The starting design was a 64-residue minibinder with three helices, modelled against a 3'-5' exonuclease from a Chloroflexota bacterium.

Target sequence: MDFVAIDVETANSARASICQIGVARYTGGVLTDEWVSYIDPEGEFGVWQVQIHGIQASTVEGSPTYSDVVDELYAFLDDSIVVSHSPFDQQAITKSAVRYGVRPPRAQWVDSIVVAKRTWPEHANRGYKLDQMCDQLDYEFEHHDALEDAKAAGHVAISAVKYSGNSLSKWIGGSWA

Starting binder: MAKPKGFRTNAQPRRLMREMRRDLRAVGVDADSYSDADVVFLVVDKLPPAEVREYFDLAERLAA

A model of the two together, with the target as the first chain:
């Protein structure tokens, strides 16, 4: 199975406030490439967001903007199935493309929360948040940045494909067979 | 966006997050499936503006 896992962190409550992006490419179910960058959101950092992820204005000083990384980022995302653990990563990318006057990536998006709910309905009482899913799947990772969170989302998707026998493409856009 | 494993939070912000999730569930949002960062997006989108301002004001006071 071939796909890209993505995670983004945002600086404030606006979708187009990305301050970190992590992507991981999987080929034949195996991690084959990865990329992570801090992003200068060119805006304020909200108290909720700083408390949640620890990234603040000083962290991203000298970092590229979203438009500066489009070529590198879209080399991962274009013509790919892209997995994120919630719909908000897609919204952040789409709104950032609008903000900077660039095209959106040519991606087919899969929400691994929805995938997990459909694959393991019995986990409803244990939860479907990324950390809860990792605990339920015995996946150990270090929660340091967007790249490690992207890999965790990728592991949820791989585990769901193996468990269900469904192809990842069945879950594009949240549609199900 | 997932909260890092082992992340320590102040008890007051953790209480505010639980209250935000409760308010979101009251308006039909499946808040417990989403990360803390995504809950903040949902609060801004779904809750009355006065309630949103109160939550953000409280968080700012706790961070001061």

Every structure and outcome described here came from prediction, and no affinity was measured.

All three binder helices gathered around the target's Trp48, touching it through Leu16, Met17 and Met20 in the first, Val40 in the second, and Phe56 and Ala59 in the third. A second patch centred on the target's Phe88, which met binder Tyr34, Asp38, Phe41 and Leu42. Binder Asp38 also hydrogen-bonded to target Ser86, while binder Asp30 and Asp45 formed salt bridges with target Lys117 and Arg15, respectively. Each variant was built on, and compared with, the best design so far, called the baseline.

## Variant 1: position 5

Changing lysine 5 to tyrosine in the binder left predicted binding about as it was. Neither side chain held a steady contact from this loop near the start of the chain, and binder Pro13 lost touch with target Gln51 at no evident cost. The mutation was not kept.

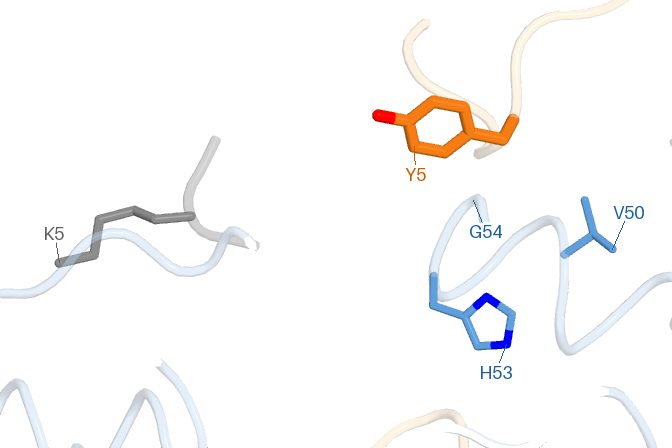
Lysine 5 to tyrosine, with the old binder laid onto the new pose, the old side chain gray, the new one orange, and target Val50, His53 and Gly54 blue. In every panel, a dashed line is a polar contact in that particular model; the description keeps to bonds found in a majority of the models.

## Variant 2: positions 10, 20 and 44

According to the prediction, the variant carrying asparagine 10 to glutamine, methionine 20 to isoleucine and valine 44 to leucine bound far worse than the baseline. Position 10 stayed off the interface, Ile20 still met target Trp48, and Leu44 rested more fully against target Ser13. However, binder Pro13, Tyr34 and Ala37 lost their contacts with target Gln51, Pro87 and Ile52, respectively. The reshaped side chains may have shifted the helices, though no single mutation could be blamed.

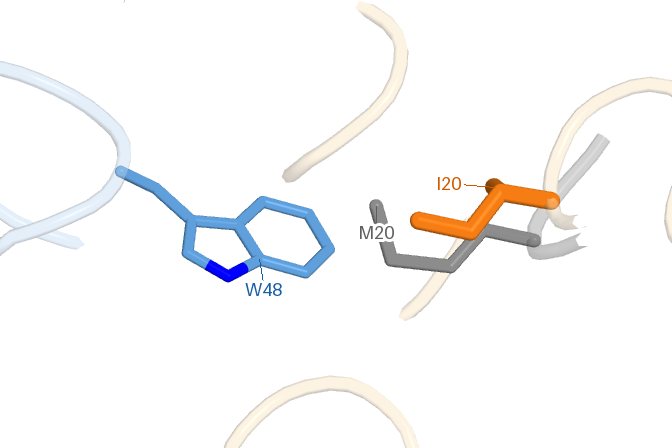
Methionine 20 to isoleucine, beside target Trp48.

## Variant 3: positions 4 and 41

Where proline 4 to serine and phenylalanine 41 to aspartate were introduced, predicted affinity dropped steeply. The binder could no longer be placed reliably. Pro4 had made no steady contact, but Phe41 had lain against target Thr10, Ser13, Arg15 and Phe88. Replacing that broad ring with a small charged group, which is costly to remove from water, was the likelier cause.

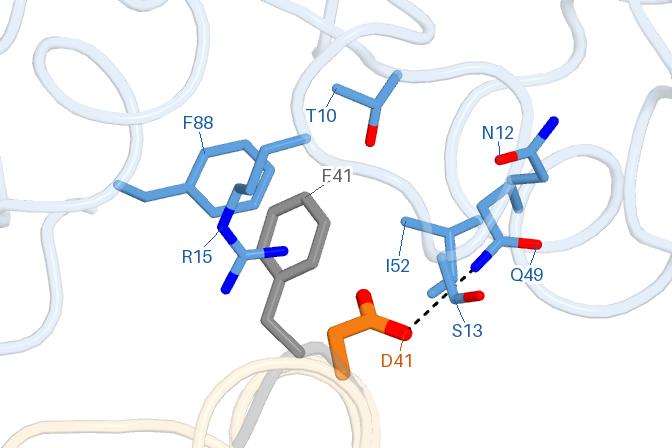
Phenylalanine 41 to aspartate, with target residues including Thr10, Ser13, Arg15 and Phe88.

## Variant 4: positions 9 and 13

The binder was modified through threonine 9 to serine and proline 13 to leucine, and its predicted affinity rose. Loop position 9 had no lasting contact before or after. In the first helix, Pro13 had touched only target Gln51, whereas Leu13 also reached Trp48. Leucine offers more nonpolar surface and, unlike proline, a backbone amide that can donate a hydrogen bond. That plausibly explained the gain, although the mutations were not tested separately. Both entered the baseline.

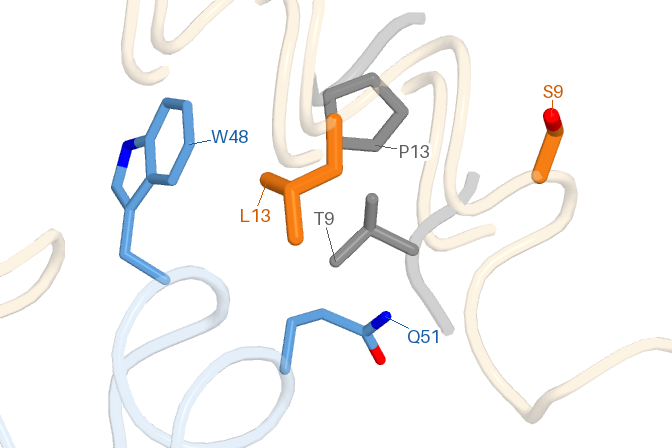
Proline 13 to leucine and threonine 9 to serine, with target Trp48 and Gln51.

## Variant 5: positions 38 and 45

The prediction for aspartate 38 to glycine with aspartate 45 to valine was a large setback. Gly38 gave up the hydrogen bond to target Ser86 and the contact with Phe88, and Val45 merely grazed target Arg15, the former salt-bridge partner. Either loss could have mattered, and glycine may also have loosened the second helix.

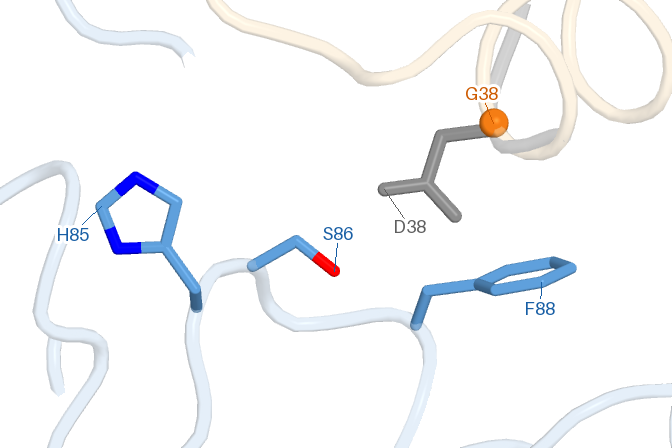
Aspartate 38 to glycine, with target His85, Ser86 and Phe88.

## Variant 6: positions 34, 42 and 56

For predicted binding, combining tyrosine 34 to lysine, leucine 42 to isoleucine and phenylalanine 56 to tyrosine was very harmful. From its loop, Tyr34 had covered target Ser86, Pro87, Phe88 and Ile113, while Lys34 only brushed the like-charged target Lys129. Neighbouring binder Ser33 also lost its hydrogen bond to target Lys117. Since Ile42 still touched target Phe88, and Tyr56 touched target Val47 as well as Trp48, suspicion fell mainly on the missing ring at position 34.

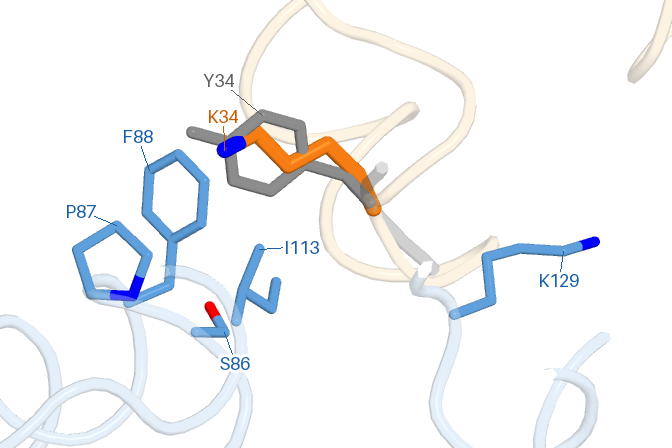
Tyrosine 34 to lysine, with target Ser86, Pro87, Phe88, Ile113 and Lys129.

## Variant 7: position 17

Changing methionine 17 to serine in the binder greatly weakened predicted binding. Met17 had reached from the first helix to target Trp48, and without it no dependable pose emerged. Methionine's flexible, sulfur-containing chain fits well against aromatic rings, and the short, polar serine probably could not replace it in this setting.

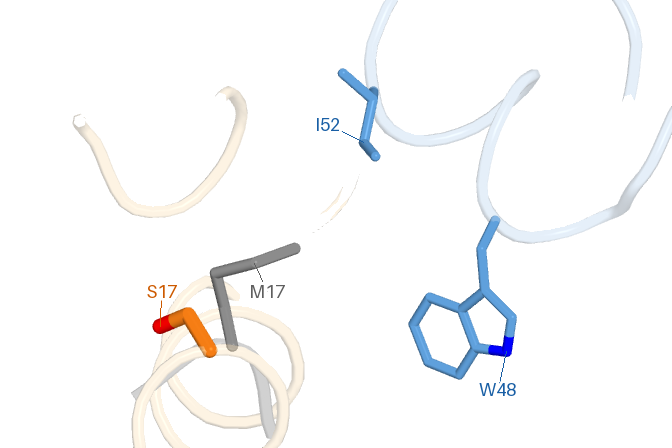
Methionine 17 to serine, with target Trp48 and Ile52.

## Variant 8: position 38

According to the prediction, the aspartate 38 to isoleucine variant bound worse than the baseline. Isoleucine still touched target Phe88, but its side chain could not hydrogen-bond to Ser86. Binder Tyr34 also came away from target Pro87 and Phe88, and binder Ala63 from target Val47. This suggested that the aspartate's polar link helped position the surrounding patch in a way that nonpolar bulk could not.

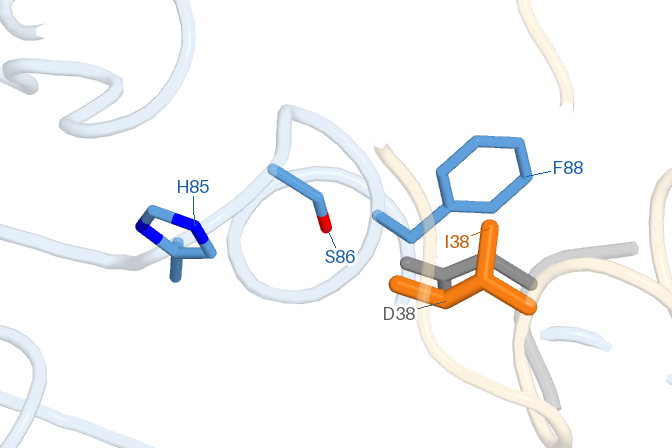
Aspartate 38 to isoleucine, with target His85, Ser86 and Phe88.

## Variant 9: position 63

Where alanine 63 to leucine was introduced, predicted affinity was essentially preserved. At the end of the third helix, leucine kept the contact with target Val47 and extended to Gln51. The added contact brought no clear benefit, perhaps because it lay at the rim of the interface, and alanine stayed in the baseline.

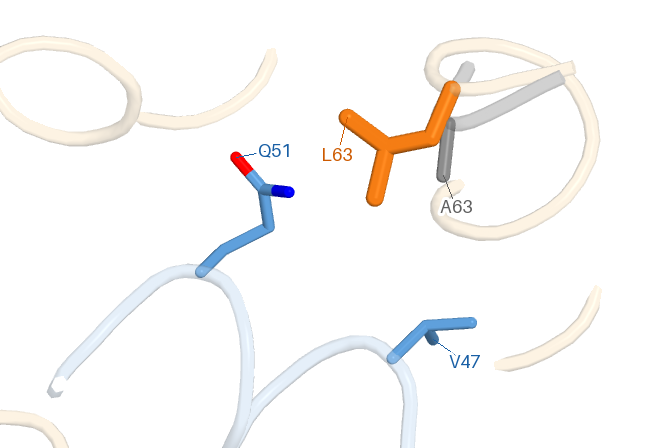
Alanine 63 to leucine, with target Val47 and Gln51.

## Variant 10: positions 41, 55 and 56

The binder was modified through phenylalanine 41 to methionine, tyrosine 55 to tryptophan and phenylalanine 56 to arginine, and its computed affinity fell sharply. Met41 kept target Thr10, Arg15 and Phe88 but lost Ser13. Trp55 made fuller contact with target Trp48, yet Arg56 only skimmed that ring and binder Leu13 lost it. Giving up either phenylalanine could have spoiled the fit, particularly with a charge brought into the nonpolar cluster.

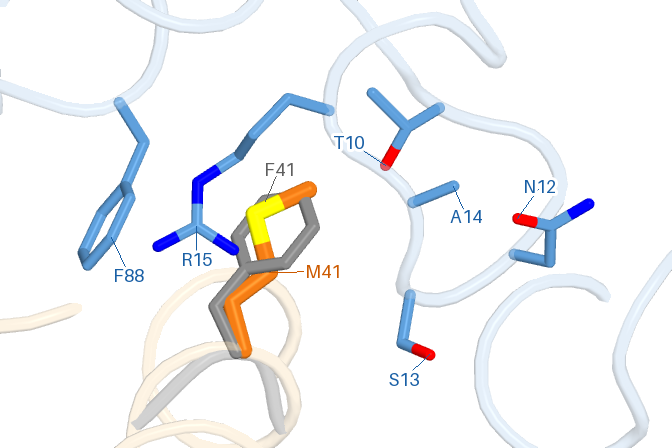
Phenylalanine 41 to methionine, with target residues including Thr10, Ser13, Arg15 and Phe88.

## Variant 11: positions 17 and 34

Methionine 17 to valine with tyrosine 34 to phenylalanine amounted to a major predicted setback. The pose was too uncertain for new contacts to be read. Valine is shorter than methionine and less suited to a helix, so it may have supported target Trp48 poorly. Phenylalanine kept the ring that had met the target's Phe88 patch but lacked its hydroxyl. The two effects could not be separated.

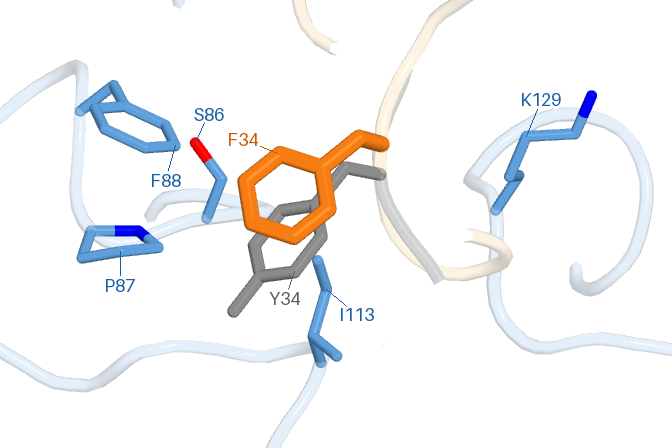
Tyrosine 34 to phenylalanine, laid onto the earlier design's pose, with target Ser86, Pro87, Phe88, Ile113 and Lys129.

## Variant 12: positions 7, 16 and 33

For modelled binding, the combination of phenylalanine 7 to glutamine, leucine 16 to asparagine and serine 33 to lysine was harmful. Gln7 lost the loop's contact with target Gln51, and Asn16 offered target Trp48 a polar amide in place of a hydrocarbon. Lys33 exchanged a hydrogen bond to target Lys117 for a nearby like charge. Each was a plausible liability, and new contacts from binder Tyr55 and Leu58 to target Trp48 did not make up the difference.

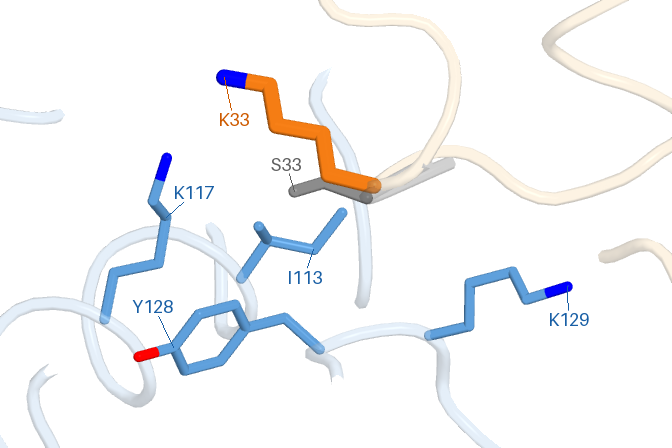
Serine 33 to lysine, with target Ile113, Lys117, Tyr128 and Lys129.

## Variant 13: position 58

Changing leucine 58 to glutamate in the binder strengthened predicted binding. This third-helix position had no steady target contact in either form, so the contacts did not explain the gain. Glutamate may simply have suited a water-facing site better. The mutation was carried forward.

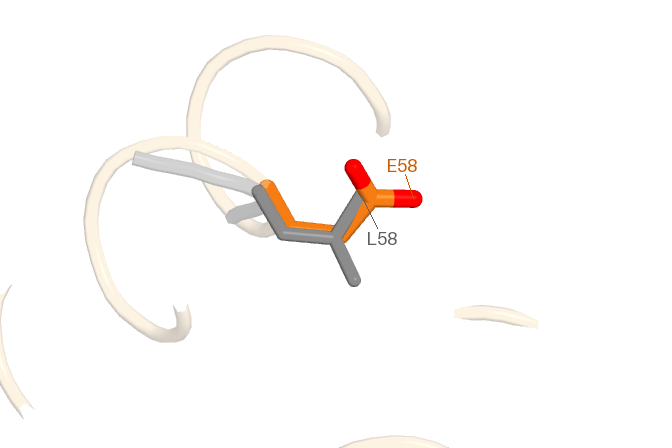
Leucine 58 to glutamate, with no target residue near enough to draw.

## Variant 14: position 51

According to the prediction, the glutamate 51 to valine variant bound much as the baseline did. Binder position 51, also in the third helix, remained off the interface. A backbone hydrogen bond appeared between binder Phe7 and target Gln51 without a clear benefit, and the mutation was left behind.

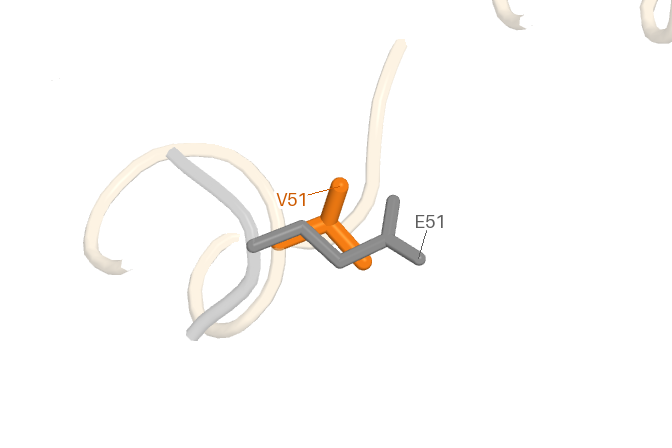
Glutamate 51 to valine, with no target residue near enough to draw.

## Variant 15: position 17

Where methionine 17 to serine was introduced again, now in the baseline carrying Glu58, predicted affinity slipped badly. Once more the binder had no trustworthy placement, consistent with this baseline still relying on Met17 against target Trp48.

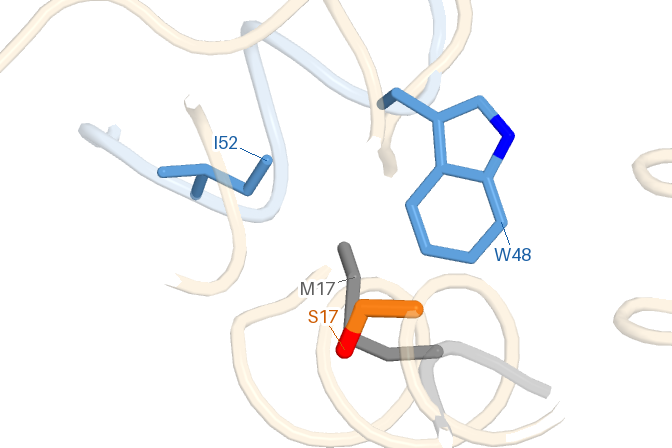
Methionine 17 to serine, laid onto the earlier design's pose, with target Trp48 and Ile52.

## Variant 16: position 40

The binder was modified through valine 40 to alanine, and its predicted affinity fell a long way. Val40 had pressed against target Trp48 from the second helix, while alanine made only a glancing contact with target Gln49. Removing two methyl groups probably left a gap beside the tryptophan.

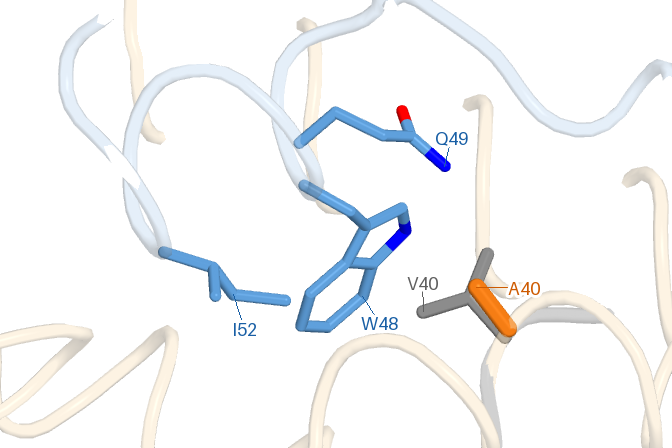
Valine 40 to alanine, with target Trp48, Gln49 and Ile52.

## Variant 17: positions 12, 17 and 40

Taken together, glutamine 12 to glycine, methionine 17 to serine and valine 40 to alanine were a predicted improvement. Position 12, in the first helix, had no steady contact either way. Ser17 now lay against target Trp48, and Ala40 lightly touched target Ser13, Trp48 and Gln49. Binder Asp36 gained a backbone hydrogen bond to target Trp48, while binder Pro4 and Lys5 gained contacts with target His144 and Glu9, respectively.

Two of these mutations had each been very damaging alone in the same baseline, so their effects were not additive. Shrinking both side chains, perhaps with extra flexibility from glycine, may have let the binder settle differently around the tryptophan. No variant isolated the glycine's role, and all three mutations entered the baseline together.

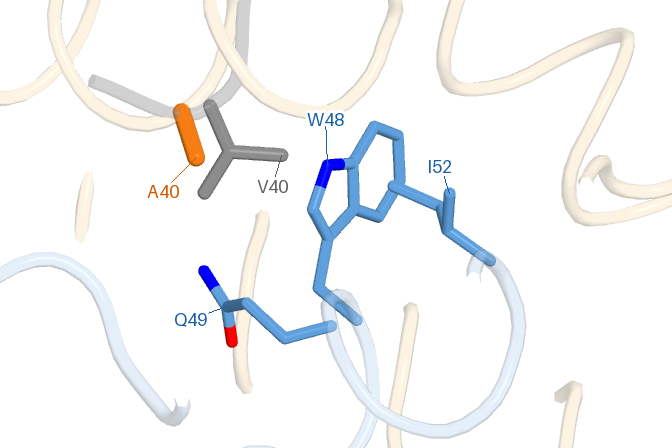
Valine 40 to alanine, shown with target Trp48, Gln49 and Ile52.

## Variant 18: positions 6, 13 and 38

For predicted binding, combining glycine 6 to histidine, leucine 13 to tyrosine and aspartate 38 to leucine was severely harmful. His6 lost the backbone hydrogen bond that glycine had made with target Ile52. Nearby, binder Pro4 left target His144, and binder Lys5 lost target His53 and its backbone bond to His143, although it gained packing against Asp149. Tyr13 retained target Trp48 and Gln51, and Leu38 kept target Phe88 but not the bond to Ser86. The disturbed loop and the missing aspartate were both plausible causes.

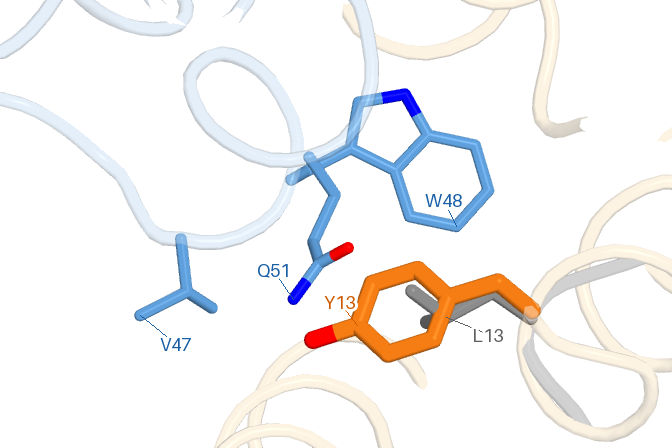
Leucine 13 to tyrosine, with target Val47, Trp48 and Gln51.

## The final design and what the predictions favored

Variant 17 was the best design overall, with far better predicted binding than the start. It carried threonine 9 to serine, glutamine 12 to glycine, proline 13 to leucine, methionine 17 to serine, valine 40 to alanine and leucine 58 to glutamate, and its interface was modelled with confidence.

Final binder: MAKPKGFRSNAGLRRLSREMRRDLRAVGVDADSYSDADVAFLVVDKLPPAEVREYFDEAERLAA

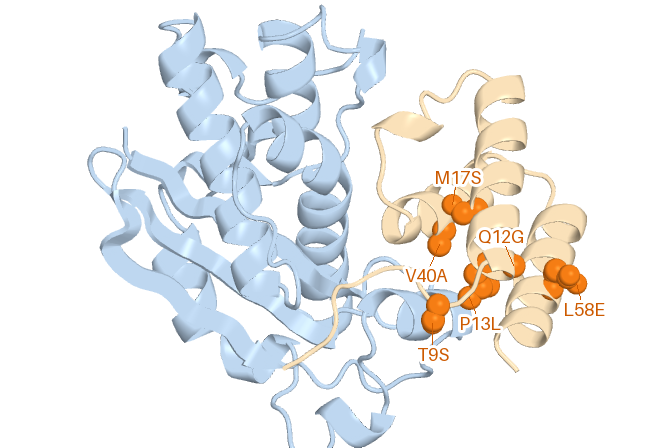
The whole final complex, with the target pale blue, the binder pale orange and the side chains that differ from the start as orange spheres.

The predictions favored a mostly nonpolar cradle for target Trp48, formed by binder Phe7, Leu13, Leu16, Met20, Phe56 and Ala59. Small residues at binder positions 17 and 40 were favored only as a pair accompanied by Gly12, and otherwise methionine and valine fared much better. Around target Phe88, the favored designs kept the aromatic rings of binder Tyr34 and Phe41, the nonpolar Leu42, and Asp38 with its hydrogen bond to target Ser86.

Beyond these patches, the final model paired opposite charges: binder Asp30 with target Lys117, binder Asp45 with target Arg15, and binder Lys5 with target Asp7, Glu9 and Asp149. Lys5 had seemed dispensable at first, but it was not retested in this pose, where its backbone and that of Gly6 also bonded to the target.

The predictions argued against replacing binder Asp38 with a nonpolar residue or shrinking position 17 or 40 alone. Less directly, because those mutations came in groups, they argued against removing the rings at binder positions 34, 41 and 56, adding bulk at position 6, or placing a positive charge beside target Lys117.